# Substitutions in a minibinder against a bS18 acetyltransferase

The starting design was a 94-residue minibinder directed at the [ribosomal protein bS18]-alanine N-acetyltransferase from Burkholderiales. All structures and binding effects described here were computed, not measured.

Target sequence: MNAVVSPSTPPEPGPGPDDARLQRLVLVNAADELRLRDLMDIETASYTHPWTRGNFADSVHNGYLVELLMAGERILGYFVAMKGVGEVHLLNITVAPDQRGQGWSRVMLDALALWSRGEGAQQLWLEVRQSNDRARAIYERYGFQVVGERKRYYPVSWTKREDAIVMSLDLQTPALPAA

Starting binder: MVEITVKNKKELRKAVKKIAKEAKKKIEEDIKGYLKAKITGYVRDENGNLLPIEEIAKFLKKELRDVPQLKASLKRLPDGSVVIILMFIYPQVQ

Structure prediction before any mutation:
């Protein structure tokens, strides 16, 4: 049998990461339940003290903004934000472990900032573990400023806790031009 | 989930203090699981007037300042009542 393969139309490439889109989690059908299961795999792989499935389900039910960054059916990342009076709190932002270092957190932050301005918020808040220097650098570069700390905020073990750094983004400052 | 109906600011304070105490115990004793409460009702002052939502938000921030892990969301319904969700979480910011 000869191994020569005649030229043919190449297969269509499948969707890649450049086809990423944001999709709100609403939990009204079986497909969303599967997305929640996939989200939970990422959450448990990403944190020593992950959120529970119930935390995400309650966030959806309570009307928080729960967004999935999707490429096809694959979750690249997700975030959860809670609207207050004149402010928004970023409660969870996570990039899948195999998708880190590709700018997906910036994509989600841009979307959140745009939504927050549209909701009339003046400030966007977050808390982050004191030891998480990489995340702090990302958010400082984005424009967040450290505004305080909360003593013994996060669990480390059942006998040890770690401080949180509180950061804020002023949404009334005009957005910087895209580079 | 704990559900509490309130008729005034005094009852709201009592409800919020109860959930805050549970959150403090959860932190101090490293109790696993999650804590959520839903507080609903009309929040009126001594003269019977509905409190503005901004005053309720300020009140919640004050009552919860010692347990910031207990996140509060606040919504006024068309009938003038409020829905307050208190949810215990540790933010996960990457």
């Amino acid at each position: 049998m000869n191994a020569v393969v005649s030229p043919s139309t190449p297969p269509e490439p499948g969707p890649g990461p450049d086809d990423a889109r944001l999709q709100r989690l609403v939990l009204v059908n079986a497909a969303d339940e599967l997305r929640l299961r996939d989200l939970m795999d990422i959450e448990t792989a990403s944190y020593t003290h992950p959120w529970t499935r119930g935390n995400f389900a309650d966030s959806v039910h309570n009307g928080y903004l729960v967004e999935l960054l999707m490429a096809g059916e694959r979750i690249l990342g997700y975030f959860v934000a809670m609207k207050g009076v004149g402010e928004v709190h970023l409660l969870n932002i996570t990039v899948a472990p195999d998708q880190r270092g590709q700018g997906w957190s910036r994509v989600m932050l841009d979307a959140l900032a745009l939504w927050s301005r549209g909701e009339g918020a003046q400030q966007l808040w977050l808390e982050v573990r004191q030891s998480n220097d990489r995340a702090r650098a990302i958010y400082e570069r984005y424009g967040f400023q450290v505004v305080g700390e909360r003593k013994r905020y996060y669990p480390v073990s059942w006998t040890k806790r770690e401080d949180a750094i509180v950061m804020s983004l002023d949404l009334q400052t005009p957005a910087l031009p895209a580079a | 989930m704990v559900e509490i109906t309130v008729k005034n600011k005094k009852e709201l304070r009592k409800a919020v203090k109860k959930i805050a105490k549970e959150a403090k115990k959860k932190i101090e004793e490293d109790i696993k699981g999650y804590l959520k409460a839903k507080i609903t009702g009309y929040v009126r002052d001594e003269n019977g007037n509905l409190l503005p939502i901004e005053e309720i938000a300020k009140f919640l921030k004050k009552e919860l300042r010692d347990v910031p892990q207990l996140k509060a969301s606040l919504k006024r319904l068309p009938d003038g009542s409020v829905v307050i969700i208190l949810m215990f979480i540790y933010p996960q910011v990457q």

The binder laid its strands against the target's Asp58, Asn62, Tyr64 and Met82. Its C-terminal tail, Ile89 to Gln94, ran past the target's Trp51 and Tyr154 and made backbone hydrogen bonds with target Leu91 and Ile93. Each round altered the best design so far, called the parent.

## Round 1: leucine in place of Lys71

Given leucine at position 71, the variant was expected to bind more weakly than the parent. Lysine had formed a salt bridge with target Glu127 and a hydrogen bond with target Tyr153. Leucine still touched the target's Met82 and Leu91 and added His89, but this apparently could not replace the polar bonds.

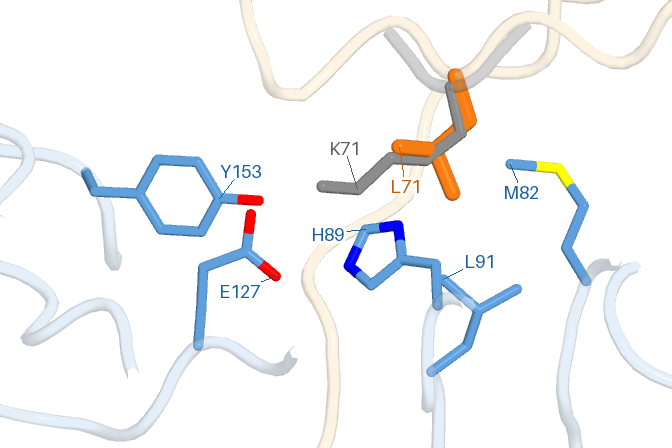
Leucine (orange) in place of Lys71 (gray), with target Met82, His89, Leu91, Glu127 and Tyr153 in blue. Throughout, dashed lines are the polar contacts of just the one model drawn; the discussion ignores those that don't recur across predictions.

## Round 2: valine in place of Tyr90, phenylalanine in place of Gln92

Relative to the parent, this valine and phenylalanine pair was predicted to bind far worse. Valine lost tyrosine's hydrogen bond to target Arg161 and its contact with target Pro155. Phenylalanine gave up glutamine's hydrogen bonds to target Glu43 and the backbones of His49, Leu91 and Ile93. Either change could have been responsible.

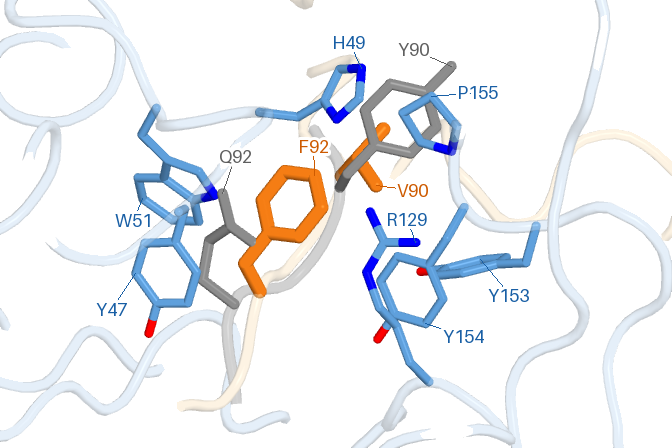
Valine for Tyr90 and phenylalanine for Gln92, with target Tyr47, His49, Trp51, Tyr154 and Pro155.

## Round 3: leucine in place of Gln69, isoleucine in place of Gln92

Leucine at 69 with isoleucine at 92 greatly weakened the modelled interaction. The binder could not be placed reliably, leaving the new contacts unknown. Both glutamine side chains had hydrogen-bonded to the target, Gln69 to the backbone of its Tyr153, and neither replacement could do so.

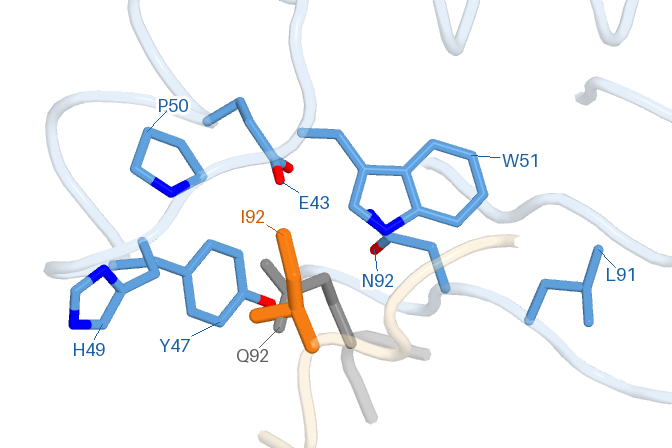
Isoleucine in place of Gln92, with target Glu43, Tyr47, His49 and Trp51.

## Round 4: alanine in place of Ser73, lysine in place of Ile89

One would have expected this alanine and lysine variant to bind much more weakly than the parent. Alanine lost contact with target Met82. Lysine gained a hydrogen bond to target Ser59 but left target Leu91. A charge beside the target's Trp51 may have been costly, though the substitutions were not separated.

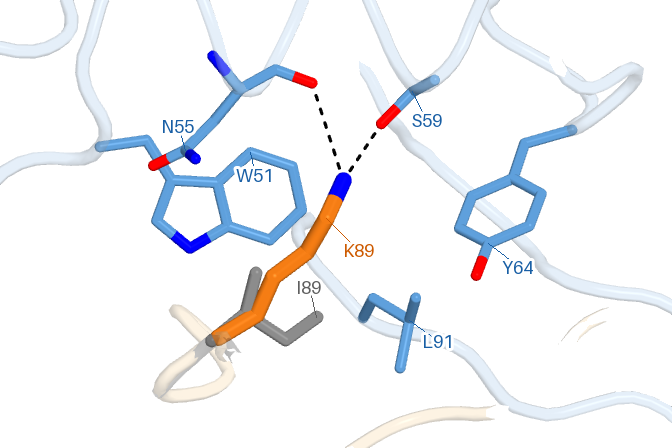
Lysine in place of Ile89, with target Trp51, Ser59 and Leu91.

## Round 5: aspartate in place of Pro91

With aspartate at 91, predicted binding fell short of the parent's. Proline had rested against the target's Leu91, Glu127 and Tyr153. Aspartate hydrogen-bonded to that tyrosine but brought a negative charge close to the glutamate, and repulsion plausibly outweighed the new bond.

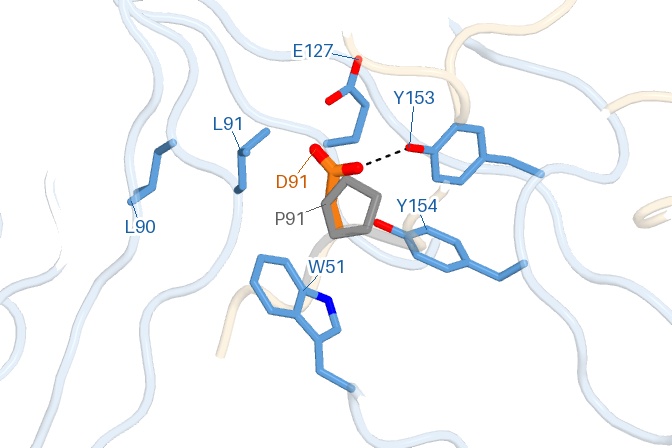
Aspartate in place of Pro91, with target Leu91, Glu127, Tyr153 and Tyr154.

## Round 6: tyrosine in place of Ile89

Compared with the parent, the variant with tyrosine at 89 was predicted to bind worse. Tyrosine kept isoleucine's contacts with target Trp51 and Leu91, reached target Tyr64 and hydrogen-bonded to target Ser59. These added contacts did not explain the decline, although the site may favor a compact side chain.

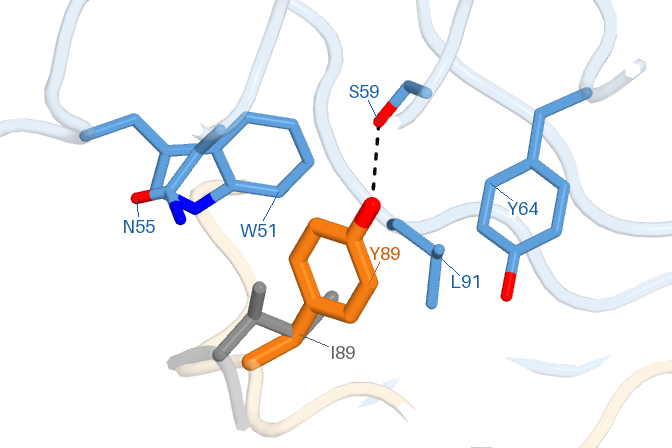
Tyrosine in place of Ile89, with target Trp51, Ser59, Tyr64 and Leu91.

## Round 7: tryptophan in place of Tyr90

The thing to know about tryptophan at 90 was that it sharply weakened the predicted interaction. It still lay against target Tyr154 and Pro155 and added Tyr153, but the hydrogen bond to target Arg161 vanished, as did binder Pro91's contact with target Glu127. Aromatic surface alone seemed insufficient without tyrosine's hydroxyl and shape.

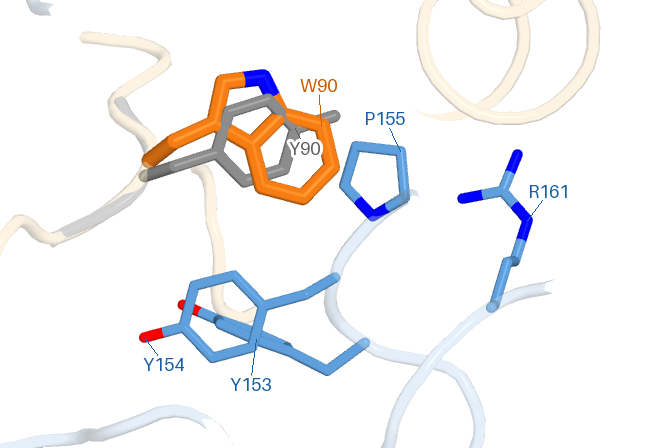
Tryptophan in place of Tyr90, with target Tyr153, Tyr154, Pro155 and Arg161.

## Round 8: tryptophan in place of Val93

The variant with tryptophan at 93 was expected to bind less tightly than the parent. The larger ring left target Leu126 and reached target Ala135 and Ile138. Meanwhile, binder Gln94 exchanged its hydrogen bonds with target Val95 and Tyr139 for others at Ser46 and Tyr47, suggesting that the bulk displaced the tail's end.

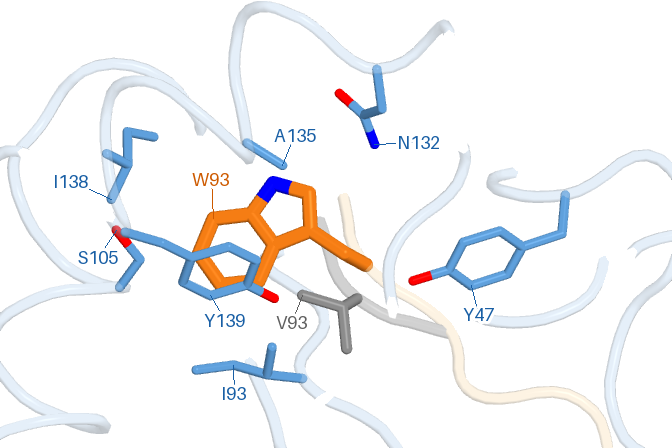
Tryptophan in place of Val93, with target Tyr47, Ile93, Ala135, Ile138 and Tyr139.

## Round 9: serine in place of Tyr90, isoleucine in place of Gln92

Given serine at 90 and isoleucine at 92, predicted binding fell far below the parent's. No dependable binding arrangement emerged. Removing both the aromatic ring and the hydrogen-bonding amide may have unseated the tail, but their separate roles could not be judged.

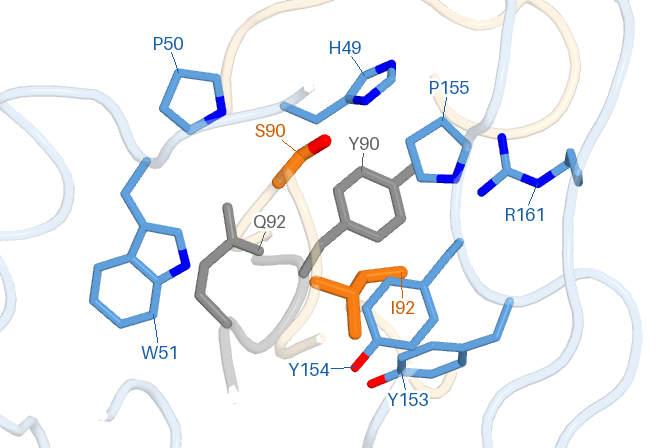
Serine for Tyr90 and isoleucine for Gln92, overlaid on the parent's pose, with target His49, Trp51, Tyr154 and Arg161.

## Round 10: valine in place of Tyr34

Relative to the parent, the variant with valine at 34 was predicted to bind better, and it became the new parent. The loop tyrosine had only grazed the target's Thr52, Gly54, Asn55 and Asp58; valine brushed just the aspartate. Elsewhere, binder Met87 reached target Asp58 and binder Val93 gained a backbone hydrogen bond to target Asn132. Shedding an underused ring may have let the binder settle.

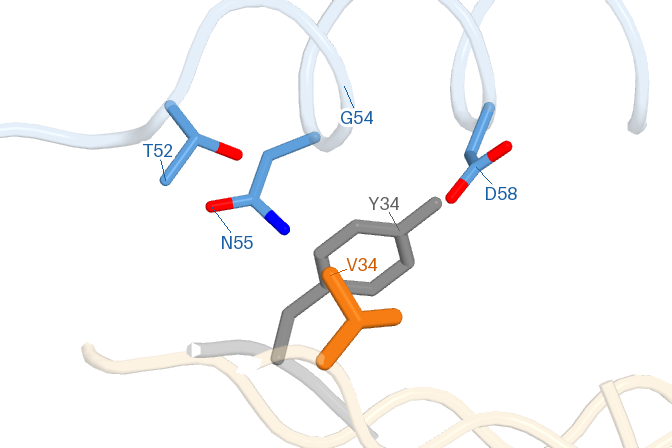
Valine in place of Tyr34, with target Thr52, Gly54, Asn55 and Asp58.

## Round 11: threonine in place of Ile85

Threonine at 85 strengthened the computed interaction and was carried forward alongside Val34. On its strand, it preserved isoleucine's contact with target Asn62 and added a hydrogen bond to target Tyr64. Threonine is branched like isoleucine but carries a hydroxyl, which likely suited these polar neighbors.

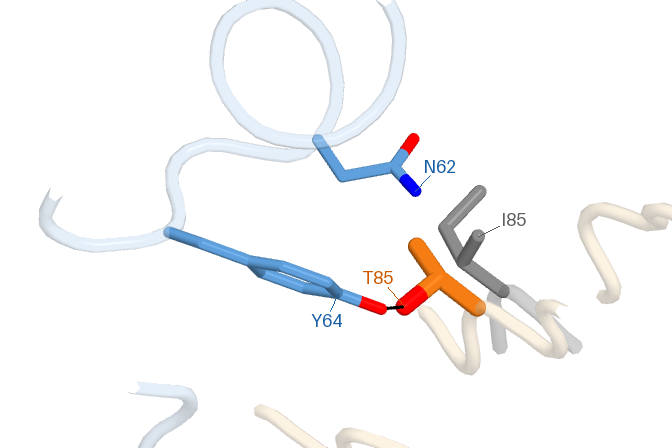
Threonine in place of Ile85, with target Asn62 and Tyr64.

## Round 12: arginine in place of Glu29

One would have expected the variant with arginine at 29 to bind about as tightly as the parent, which was retained. Neither side chain at this first-helix position made lasting contact with the target, presumably why reversing the charge mattered little.

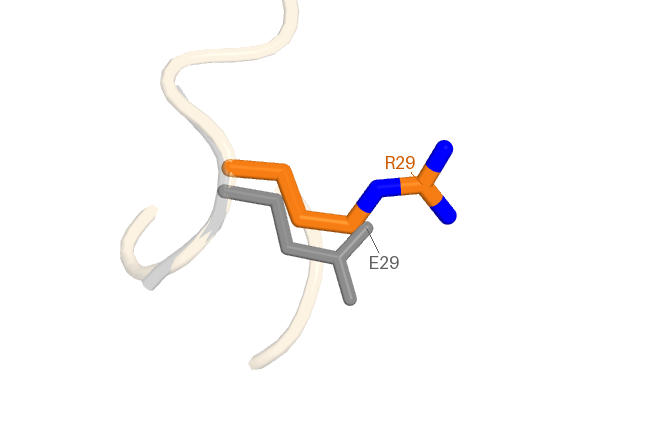
Arginine in place of Glu29, with no target residue near enough to show.

## Round 13: tyrosine in place of Glu54, isoleucine in place of Leu74

With tyrosine at 54 and isoleucine at 74, the variant was predicted to fall short of the parent. Tyrosine, like glutamate, only skimmed target Val85, while isoleucine lost leucine's light contacts with target Lys83 and Val85. The hydrogen bond from binder Thr85 to target Tyr64 also disappeared, hinting at a shift that either substitution could have caused.

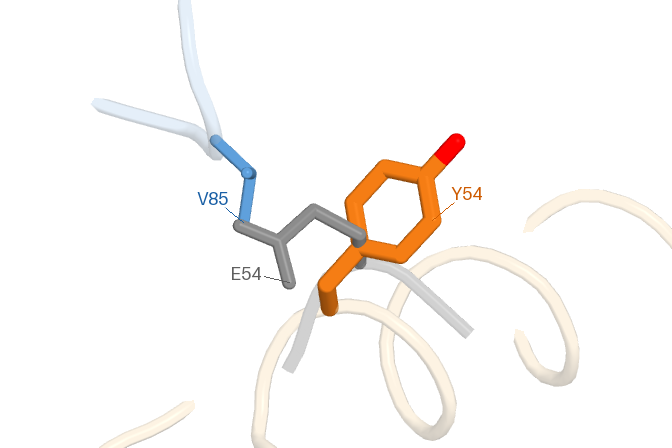
Tyrosine in place of Glu54, with target Val85.

## Round 14: leucine in place of Glu54

Relative to the parent, the variant with leucine at 54 was predicted to bind worse. Both glutamate and leucine, on the second helix, made only glancing contact with target Val85, so the contacts offered no explanation.

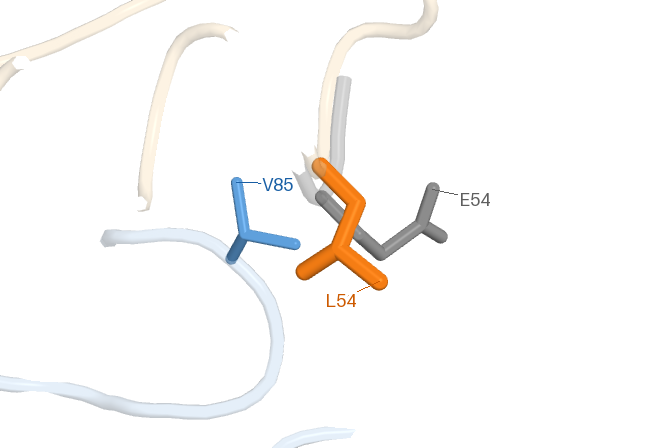
Leucine in place of Glu54, with target Val85.

## Round 15: isoleucine in place of Gln69, asparagine in place of Tyr90

Isoleucine at 69 with asparagine at 90 severely weakened the predicted interaction, and the binder's position became uncertain. The original residues had both engaged the target's Tyr153 to Pro155 stretch. Losing them together may have released it, though neither could be blamed alone.

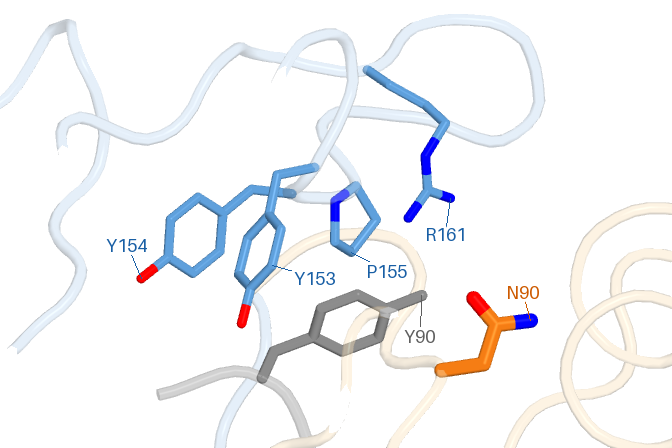
Asparagine in place of Tyr90, overlaid on the parent's pose, with target Tyr153, Tyr154, Pro155 and Arg161.

## Round 16: tryptophan in place of Gln69 and of Tyr90

This double tryptophan variant was expected to bind far more weakly than the parent. Both rings touched target Tyr153, but the hydrogen bonds to its backbone and to target Arg161 were lost, along with binder Thr85's bond to target Tyr64. Tryptophan at 90 had been damaging alone in round 7, so the effect at 69 remained unclear.

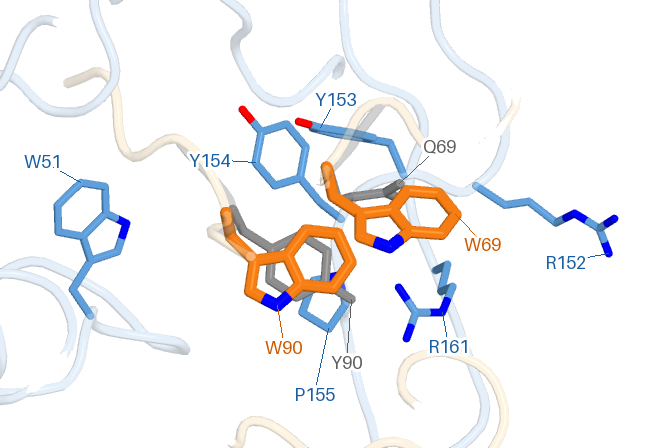
Tryptophans in place of Gln69 and Tyr90, with target Tyr153, Tyr154, Pro155 and Arg161.

## Round 17: arginine in place of Val34, methionine in place of Lys36

Given arginine at 34 and methionine at 36, the variant was expected to surpass the parent, and it took the parent's place. Arginine lay against target Gly54 and took over lysine's salt bridge to target Asp58. Methionine stayed against that aspartate and extended to target Asn62. The pair seemingly preserved the charge pairing while covering more surface, so the credit belonged to the combination.

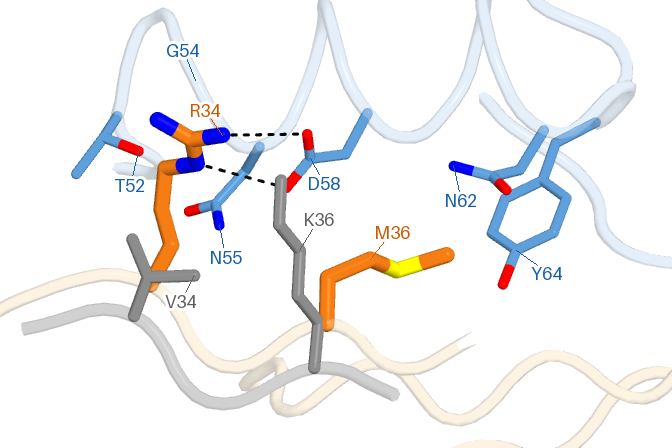
Arginine for Val34 and methionine for Lys36, with target Gly54, Asp58 and Asn62.

## Round 18: phenylalanine in place of Ile89, arginine in place of Gln92

Against the parent, this phenylalanine and arginine pair was predicted to bind far worse. Phenylalanine traded contact with target Asn55 for Tyr64 and Leu91. Arginine kept glutamine's bonds to the target backbone but lost the one to target Glu43 and brought a positive charge near target Arg129. Repulsion, bulk at 89, or both may have been responsible.

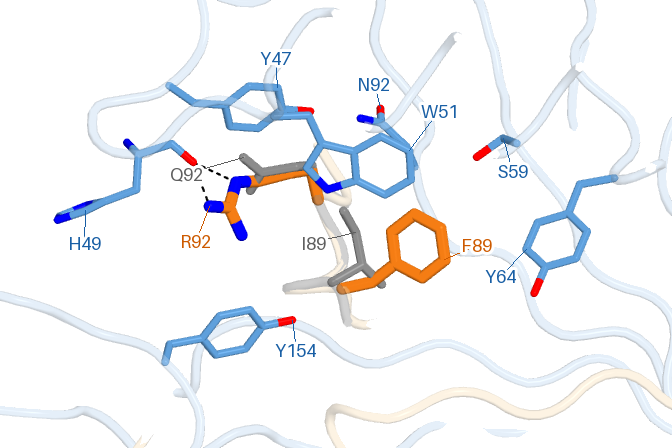
Phenylalanine for Ile89 and arginine for Gln92, with target Tyr47, His49, Trp51 and Tyr64.

## The final design and what the target wants

The best design came from round 17 and carried Arg34, Met36 and Thr85. It was predicted to bind far better than the starting design, with a confidently modelled interface.

Final binder: MVEITVKNKKELRKAVKKIAKEAKKKIEEDIKGRLMAKITGYVRDENGNLLPIEEIAKFLKKELRDVPQLKASLKRLPDGSVVITLMFIYPQVQ

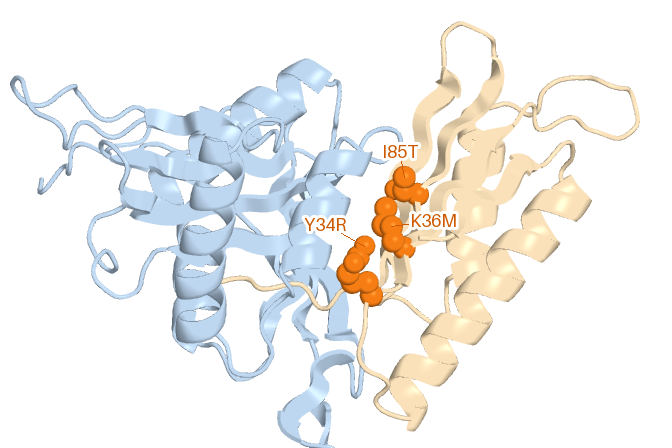
The final complex, with the target in pale blue, the binder in pale orange and the side chains changed from the start as orange spheres.

The predictions favored preserving the binder's tail: compact, hydrophobic Ile89 against target Trp51, uncharged Pro91 beside target Glu127, and small Val93 near target Leu126. Binder Tyr90 supplied both a ring for target Tyr154 and Pro155 and a hydroxyl for target Arg161. Binder Gln92 and Gln69 offered hydrogen-bonding amides and appeared worth keeping, although neither was changed alone.

Outside the tail, the predictions favored binder Lys71 opposite target Glu127, a small hydroxyl-bearing residue at binder position 85 for target Tyr64, and binder Arg34 with Met36 around target Asp58. They disfavored like charges close together, larger rings in the tail, a hydrophobic replacement for binder Glu54, and trading well-placed polar bonds for extra nonpolar surface.